Mutating a nanobody against a YbaK domain protein

The target is the YbaK/aminoacyl-tRNA synthetase-associated domain-containing protein from Intestinibaculum porci.

Target sequence: MTKEEVLQTLETLGITYTKVDHEAIETMDGLDKVEKQLNHRVAKNLFLTNRQKTRFYLLLTVGDKKFKTKELSHQINSARLSFGSGEDMERLLGCHPGSASILGLLNDQEGKVQLLIDEDLLQDDYICAHPCFNTSTLKMKKDDVITIFLPYVKHDYIAVKLIGE

Starting nanobody, numbered sequentially along the chain: QVQLQESGGGLVQPGGSLRLSCAASGSISGMFQLGWYRQAPGKQRELVAAIYLLGTTKYADSVKGRFTISRDNAKNTVYLQMNSLKPEDTAVYYCTALEPRAPNPYWGQGTQVTVSS

Predicted complex (target, then binder):
Amino acid sequence: MTKEEVLQTLETLGITYTKVDHEAIETMDGLDKVEKQLNHRVAKNLFLTNRQKTRFYLLLTVGDKKFKTKELSHQINSARLSFGSGEDMERLLGCHPGSASILGLLNDQEGKVQLLIDEDLLQDDYICAHPCFNTSTLKMKKDDVITIFLPYVKHDYIAVKLIGE
Amino acid sequence: QVQLQESGGGLVQPGGSLRLSCAASGSISGMFQLGWYRQAPGKQRELVAAIYLLGTTKYADSVKGRFTISRDNAKNTVYLQMNSLKPEDTAVYYCTALEPRAPNPYWGQGTQVTVSS
């Protein structure tokens, strides 16, 4: 799946976006620059799995929370969660390493990845995420993502309340 | 495969109205998105209006408040009601239907709308 294919799909769906192209973000200064250009926070996308690798999850959360897998496992009534491998992420989400994204659900035709969204992000008017490549960031209306994109890819989400400590 | 055929285009004066119809050869009730695109000479196609499976509608900013998309699933027909037409609305209008998860919609052949004195 190419960046151009992701963008074309959004356009076909009628989902408008603002795009910022940049070098791969390796520092907090790089992230801060992109967030200033978009005038919005960029969601942290975390690819997770259970021990048996029979369930996979994509968590969208705010970037400044310390993520604790135990907090999440309890909320979704799951066995202990850990970060998924880069190989599994590329296979299931079609995303390059370091670029996990809600837009990768385009690649999950079998519905193997359960989406989890931090309640704090659901309060935002926009969601900012990579188009599965870490050299661009898109700003999209949250309602377009929830009410158009997610039904298109036939994924539901579970809202989670994360404290981050 | 679904075939789409537009009708109702024509010449209209500024401020006038037209209603476009799009007849589908098969059921439209399961389509994820039904839409209308337009293409003016020398310009790229643009999505003008869309209606989604769950009932949400979206419109291009240039037509909000003037155009209304609707559907009649029993007749397998999509409509575009165009009011307060402007010369800038002159274009070929295309009907589209997008199946869930499909990468590309089905396209109609287009109908010409000309807004001129």
């Amino acid at each position: 799946m190419t960046k151009e294919e992701v963008l074309q799909t959004l356009e076909t769906l009628g989902i408008t976006y603002t795009k910022v192209d940049h070098e791969a973000i390796e520092t907090m200064d790089g992230l801060d620059k992109v967030e200033k250009q978009l005038n919005h926070r960029v969601a942290k996308n975390l690819f997770l799995t259970n021990r048996q690798k029979t369930r996979f999850y994509l968590l969208l959360t705010v970037g400044d929370k310390k993520f604790k897998t135990k907090e999440l496992s309890h909320q979704i009534n799951s066995a202990r969660l850990s970060f998924g491998s880069g190989e599994d992420m590329e296979r299931l989400l079609g995303c390059h390493p370091g670029s996990a994204s809600i837009l990768g659900l385009l690649n999950d035709q079998e519905g193997k990845v359960q989406l989890l969204i931090d309640e704090d992000l659901l309060q935002d008017d926009y969601i900012c995420a990579h188009p599965c490549f870490n050299t661009s960031t898109l700003k999209m209306k949250k309602d377009d993502v929830i009410t158009i994109f997610l039904p298109y890819v036939k994924h539901d989400y579970i809202a989670v309340k994360l404290i981050g400590e | 495969q679904v075939q789409l055929q537009e009708s109702g285009g024509g010449l209209v004066q500024p401020g006038g109205s037209l209603r476009l119809s799009c007849a589908a050869s098969g059921s439209i009730s399961g389509m994820f998105q039904l839409g209308w695109y337009r293409q003016a000479p020398g310009k790229q196609r643009e999505l003008v209006a869309a209606i989604y499976l769950l009932g949400t509608t979206k419109y291009a900013d240039s037509v909000k408040g003037r155009f209304t998309i609707s559907r009649d699933n029993a007749k397998n027909t999509v409509y575009l009601q165009m009011n307060s037409l402007k010369p800038e609305d002159t274009a070929v209008y295309y009907c589209t239907a997008l199946e869930p998860r499909a990468p590309n919609p089905y396209w109609g052949q287009g109908t010409q709308v000309t807004v001129s004195s």

All structures and outcomes here come from computational prediction, and none has been measured in an experiment.

The first step, P103D in the nanobody's CDR3, ranks worse than the starting design. Pro103 only grazes the target's Tyr152, and the aspartate does the same, so the contacts do not explain the drop. The proline may help by restricting the shape of the loop. The starting design remains the parent.

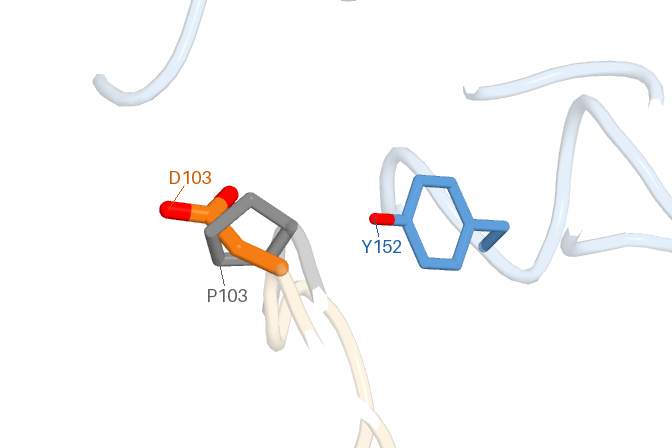
P103D beside target Tyr152, with the old side chain in gray, the new one in orange and target residues in blue. In every panel, a dashed line is a polar contact in that particular model; only those that persist from model to model count as bonds in the text.

K58H, in CDR2, is predicted to be severely damaging. In the parent, Lys58 forms a salt bridge with the target's Asp144, whereas the histidine variant cannot be placed on the target with confidence. Histidine is shorter and mostly uncharged at neutral pH, so it probably cannot maintain that pairing. The parent is unchanged.

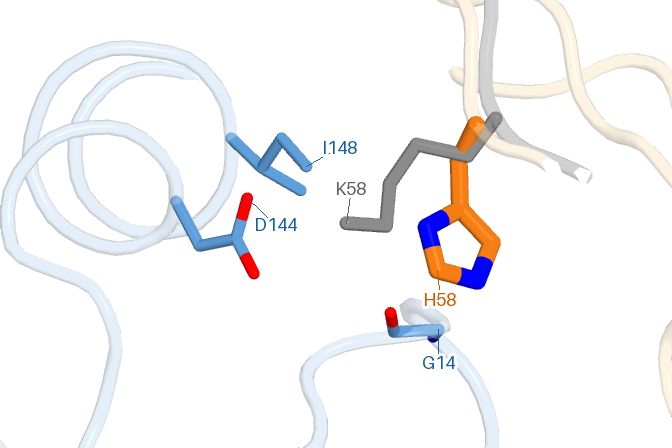
K58H with target Gly14, Asp144 and Ile148.

Two CDR3 mutations, E99L/R101H, together rank worse and are dropped. Glu99 brushes the target's Tyr152, while a leucine there finds no lasting contact. Arg101 hydrogen-bonds to the backbone of target Asp108 and Val153 and lies against Gln109, Val153 and Lys154. Histidine keeps only the packing with those last two. The interface thins at both positions, and the cost cannot be assigned to either one.

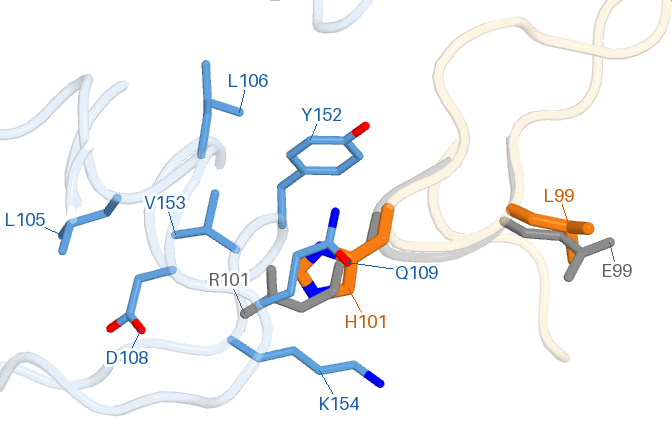
E99L/R101H with target Asp108, Gln109, Tyr152, Val153 and Lys154.

Q33L/P100A is predicted to be tolerated, ranking about level with the parent. In CDR1, Gln33 hydrogen-bonds to the backbone of the target's helical residues Thr12 and Leu13, and leucine replaces those bonds with nonpolar contact to Leu13. In CDR3, Pro100 just reaches target Lys154, and alanine lightly touches both Lys154 and Tyr152. Elsewhere in the nanobody, Tyr37 gains a hydrogen bond to the Thr12 backbone and Pro105 settles against Thr12, while Tyr52 loses its packing with Leu13. Gains and losses appear to cancel, and the parent stays.

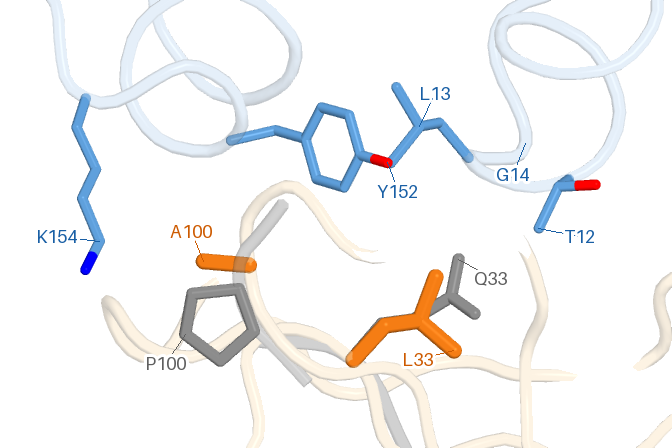
Q33L/P100A with target Thr12, Leu13, Tyr152 and Lys154.

With R101S/A102K in CDR3, the design ranks better. Serine gives up the arginine's broad set of contacts for a hydrogen bond to the target's Lys154. Lys102 keeps the hydrogen bond that Ala102 made through its backbone to target Tyr152, and the nanobody's Pro105 now rests on target Thr12. Moving a positive charge away from Lys154 may help, or the loop may simply sit more comfortably, but the two mutations are not tested separately. This variant becomes the parent.

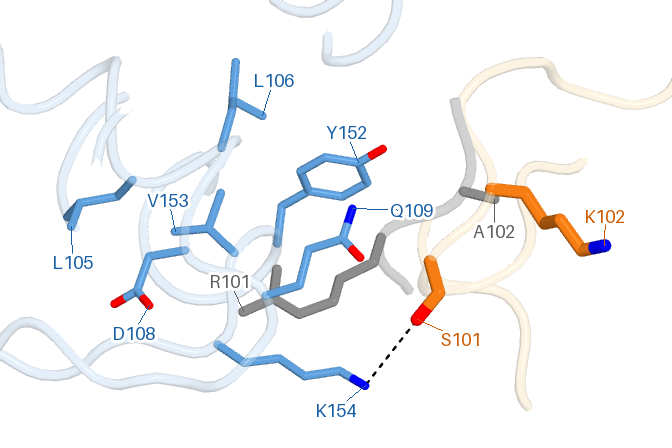
R101S/A102K with target Asp108, Gln109, Tyr152, Val153 and Lys154.

The next step, Q33M/P105L, is predicted to be advantageous. Met33 trades the glutamine's hydrogen bonds to the target backbone for packing against Leu13, and the nanobody's Tyr52 loses its own packing there. In CDR3, Leu105 lies against target Thr12, as the proline did. Both new side chains are nonpolar and more flexible than a proline ring, which could let them fit this part of the helix, though neither can claim the gain alone. Both are carried forward.

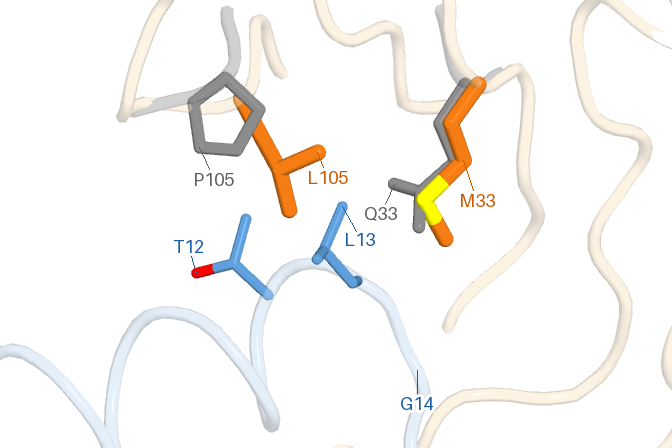
Q33M/P105L with target Thr12, Leu13 and Gly14.

K58W/P103K ranks far worse. In this parent, Lys58 both pairs with the target's Asp144 and hydrogen-bonds to the backbone of Gly14, while Pro103 sits at the fringe of target Thr12 and Tyr152. The variant has no reliable modelled position on the target. A bulky, neutral tryptophan cannot supply the salt bridge, and the result resembles K58H, which makes position 58 the likelier cause. The lysine at 103 may contribute too. Neither is kept.

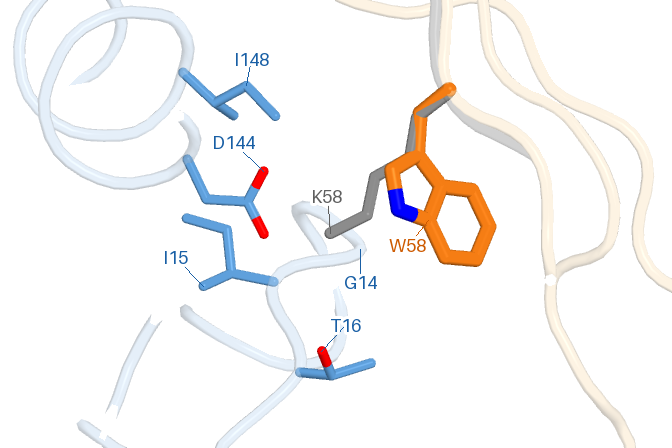
K58W, with the variant laid onto the parent's pose, near target Gly14, Asp144 and Ile148.

F32V, alone in CDR1, ranks better. Phe32 spans the target's Leu13, Ile148, Pro151 and Tyr152, whereas valine contacts only Pro151 and Tyr152. Other nanobody residues adjust: Leu54 gains target Thr147, Leu98 shifts from Thr12 to Leu13, and Pro100 closes against Lys154. Ser101 loses its hydrogen bond to Lys154, and a close approach between like charges, nanobody Lys64 and target Lys141, disappears. The smaller side chain plausibly lets the surrounding loops seat better, even though it touches less itself. The valine variant is the new parent.

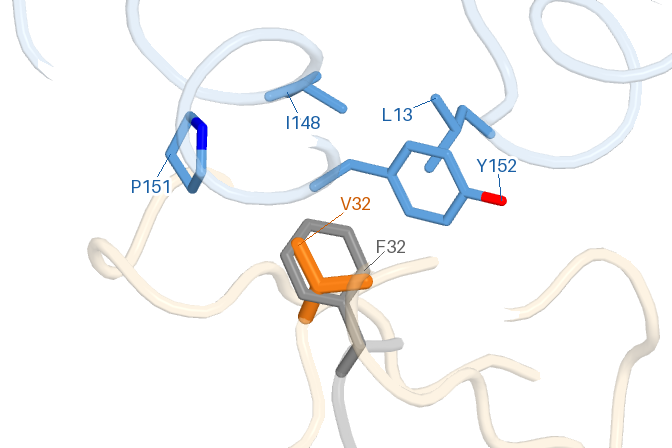
F32V with target Leu13, Ile148, Pro151 and Tyr152.

M33Q/S101L ranks about the same as the parent. The restored Gln33 again bonds to the backbone of target Thr12 and Leu13, in place of the methionine's packing. Ser101 now hydrogen-bonds to the backbone of target Tyr152 through both its own backbone and its side chain. Leucine keeps the backbone bond and exchanges the other for contact with target Gln109, Val153 and Lys154, while the nanobody's Pro100 picks up Tyr152. The opposite exchanges of polar and nonpolar contacts may balance out. Met33 and Ser101 stay.

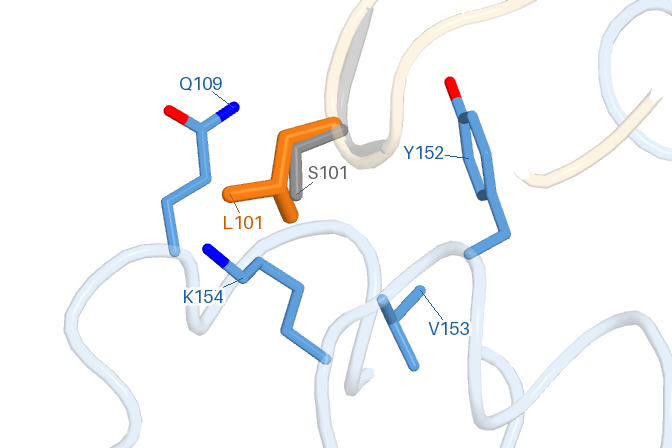
S101L with target Gln109, Tyr152, Val153 and Lys154.

P100L is predicted to be strongly damaging and is discarded. Leucine lies against the target's Lys154 just as proline does, but the nanobody's Val32 loses target Pro151 and Leu98 regains Thr12. These changes away from the mutation suggest that a larger residue without the proline ring alters how CDR3 seats. Since alanine was tolerated in an earlier pair, bulk may matter as much as rigidity.

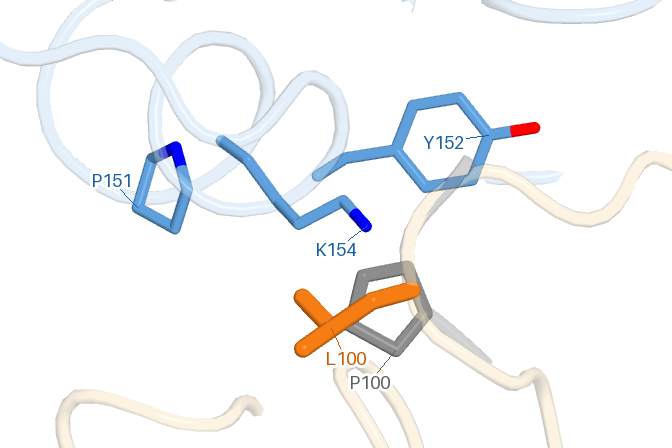
P100L with target Pro151, Tyr152 and Lys154.

The CDR3 pair S101A/L105F ranks worse. Alanine preserves the backbone bond with target Tyr152 but lacks the serine hydroxyl and, unlike leucine, adds no packing in return. Phe105 still meets target Thr12, while the nanobody's Leu98 loses Leu13. The missing hydroxyl, the larger ring or both could be responsible. The parent is retained.

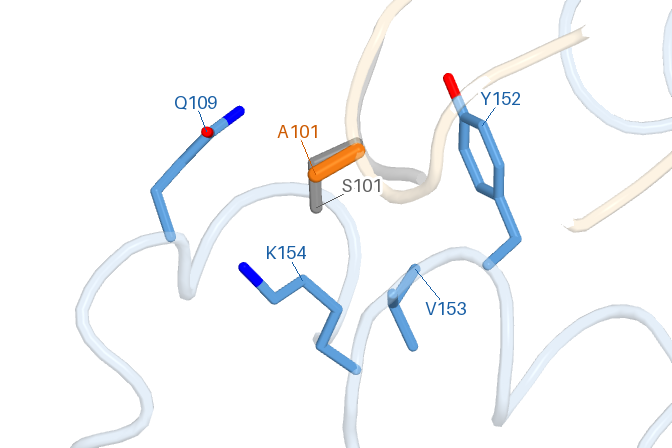
S101A with target Gln109, Tyr152, Val153 and Lys154.

Y52F, in CDR2, is predicted to be damaging. Tyr52 hydrogen-bonds to the backbone of the target's Leu13 and rests against Ile148. Phenylalanine contacts both residues, and the nanobody's Lys58 gains packing with target Gly14, but the hydrogen bond is gone. Because the mutation removes only the hydroxyl, that bond appears to be worth more than the added packing. Tyrosine stays.

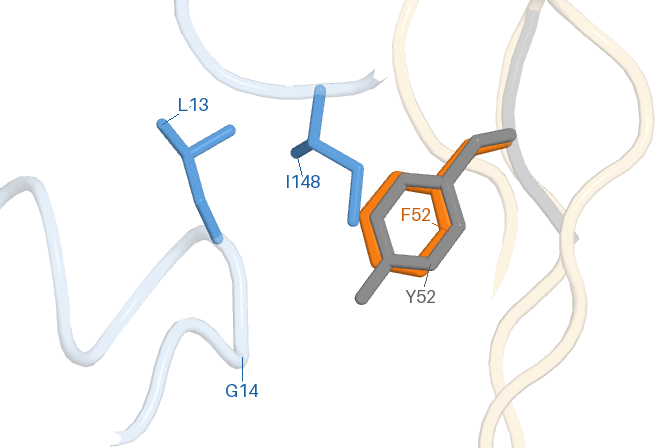
Y52F with target Leu13, Gly14 and Ile148.

V32L/K102A ranks far below the parent and is set aside. In the parent, Val32 sits against target Pro151 and Tyr152, and the backbone of Lys102 bonds to Tyr152. The variant's placement is too uncertain for its contacts to be read. Leucine may fit this spot poorly, but the starting design accommodated both a larger residue at 32 and alanine at 102, so the size of the drop is unexplained.

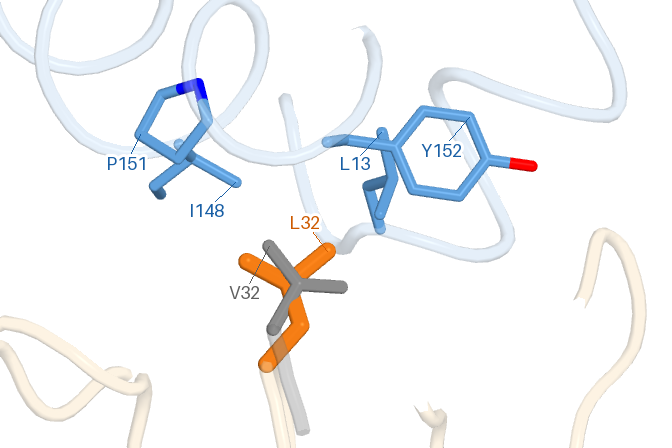
V32L with target Leu13, Ile148, Pro151 and Tyr152.

V32I/L54F also ranks worse. Isoleucine meets the same target residues as valine, Pro151 and Tyr152. In CDR2, Leu54 contacts target Thr147 and Pro151, and phenylalanine keeps only Pro151. Extra bulk reaches no new residue and may crowd this stretch of helix, although the two effects cannot be separated. The parent stands.

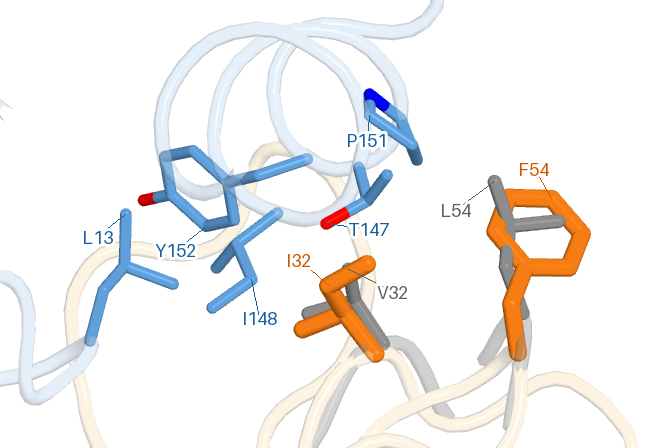
V32I/L54F with target Thr147, Ile148, Pro151 and Tyr152.

P100F is predicted to be damaging, though less so than P100L. The ring extends the proline's contact with target Lys154 to Pro151 and Tyr152, but the nanobody's Leu54 loses Pro151 and Leu98 regains Thr12. As with leucine, a large residue here seems to disturb other contacts, and its wider reach may only partly compensate. Proline is kept.

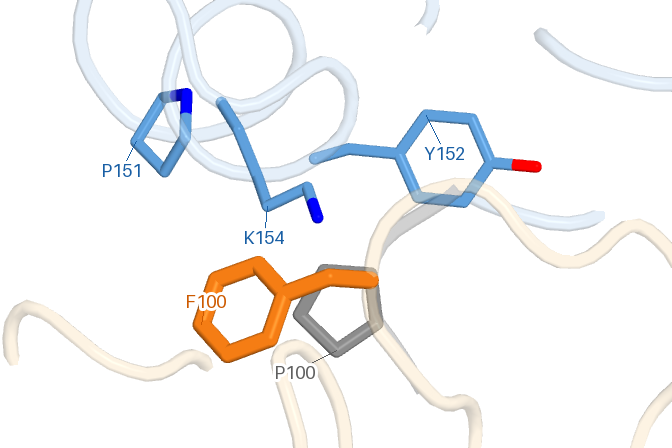
P100F with target Pro151, Tyr152 and Lys154.

The best design overall is the parent established by F32V, carrying F32V/Q33M/R101S/A102K/P105L. It ranks far better than the start, and its interface is predicted with confidence.

Final sequence: QVQLQESGGGLVQPGGSLRLSCAASGSISGMVMLGWYRQAPGKQRELVAAIYLLGTTKYADSVKGRFTISRDNAKNTVYLQMNSLKPEDTAVYYCTALEPSKPNLYWGQGTQVTVSS

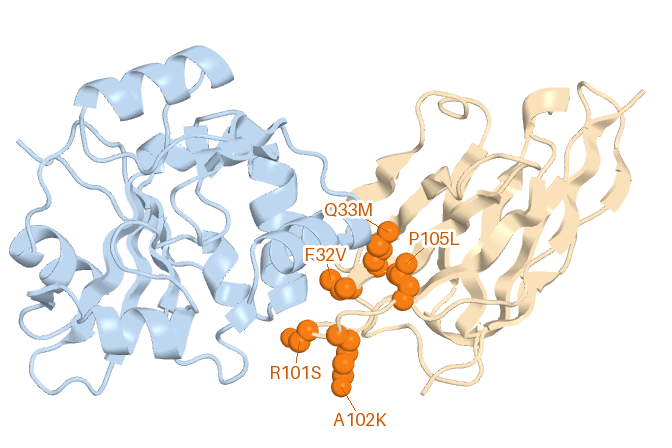
The final complex, with the target in pale blue, the nanobody in pale orange and side chains that differ from the start as orange spheres.

The predictions favor a binder that joins the target's Thr12 to Gly14 with its Asp144 to Lys154 stretch, using a few polar anchors and modestly sized nonpolar side chains. The clearest anchors are in CDR2: a lysine at 58 for target Asp144 and the Gly14 backbone, and a tyrosine at 52 whose hydroxyl reaches the Leu13 backbone. Around target Pro151 and Tyr152, valine at 32 is preferred to phenylalanine. The best design also uses Leu54, Leu98, Met33 and Leu105 to cover target Thr147, Pro151, Tyr152, Leu13 and Thr12, and hydrogen-bonds to Tyr152 through Ser101 and the backbone of Lys102. Positions 33 and 101 show some latitude, though the evidence comes from paired mutations. The changes to avoid are losing the charge at 58 or the hydroxyl at 52, putting a bulky residue in place of Pro100, and replacing Pro103 with aspartate. A side chain that touches more of this target does not necessarily rank better, and its effect on neighboring contacts appears to matter as well.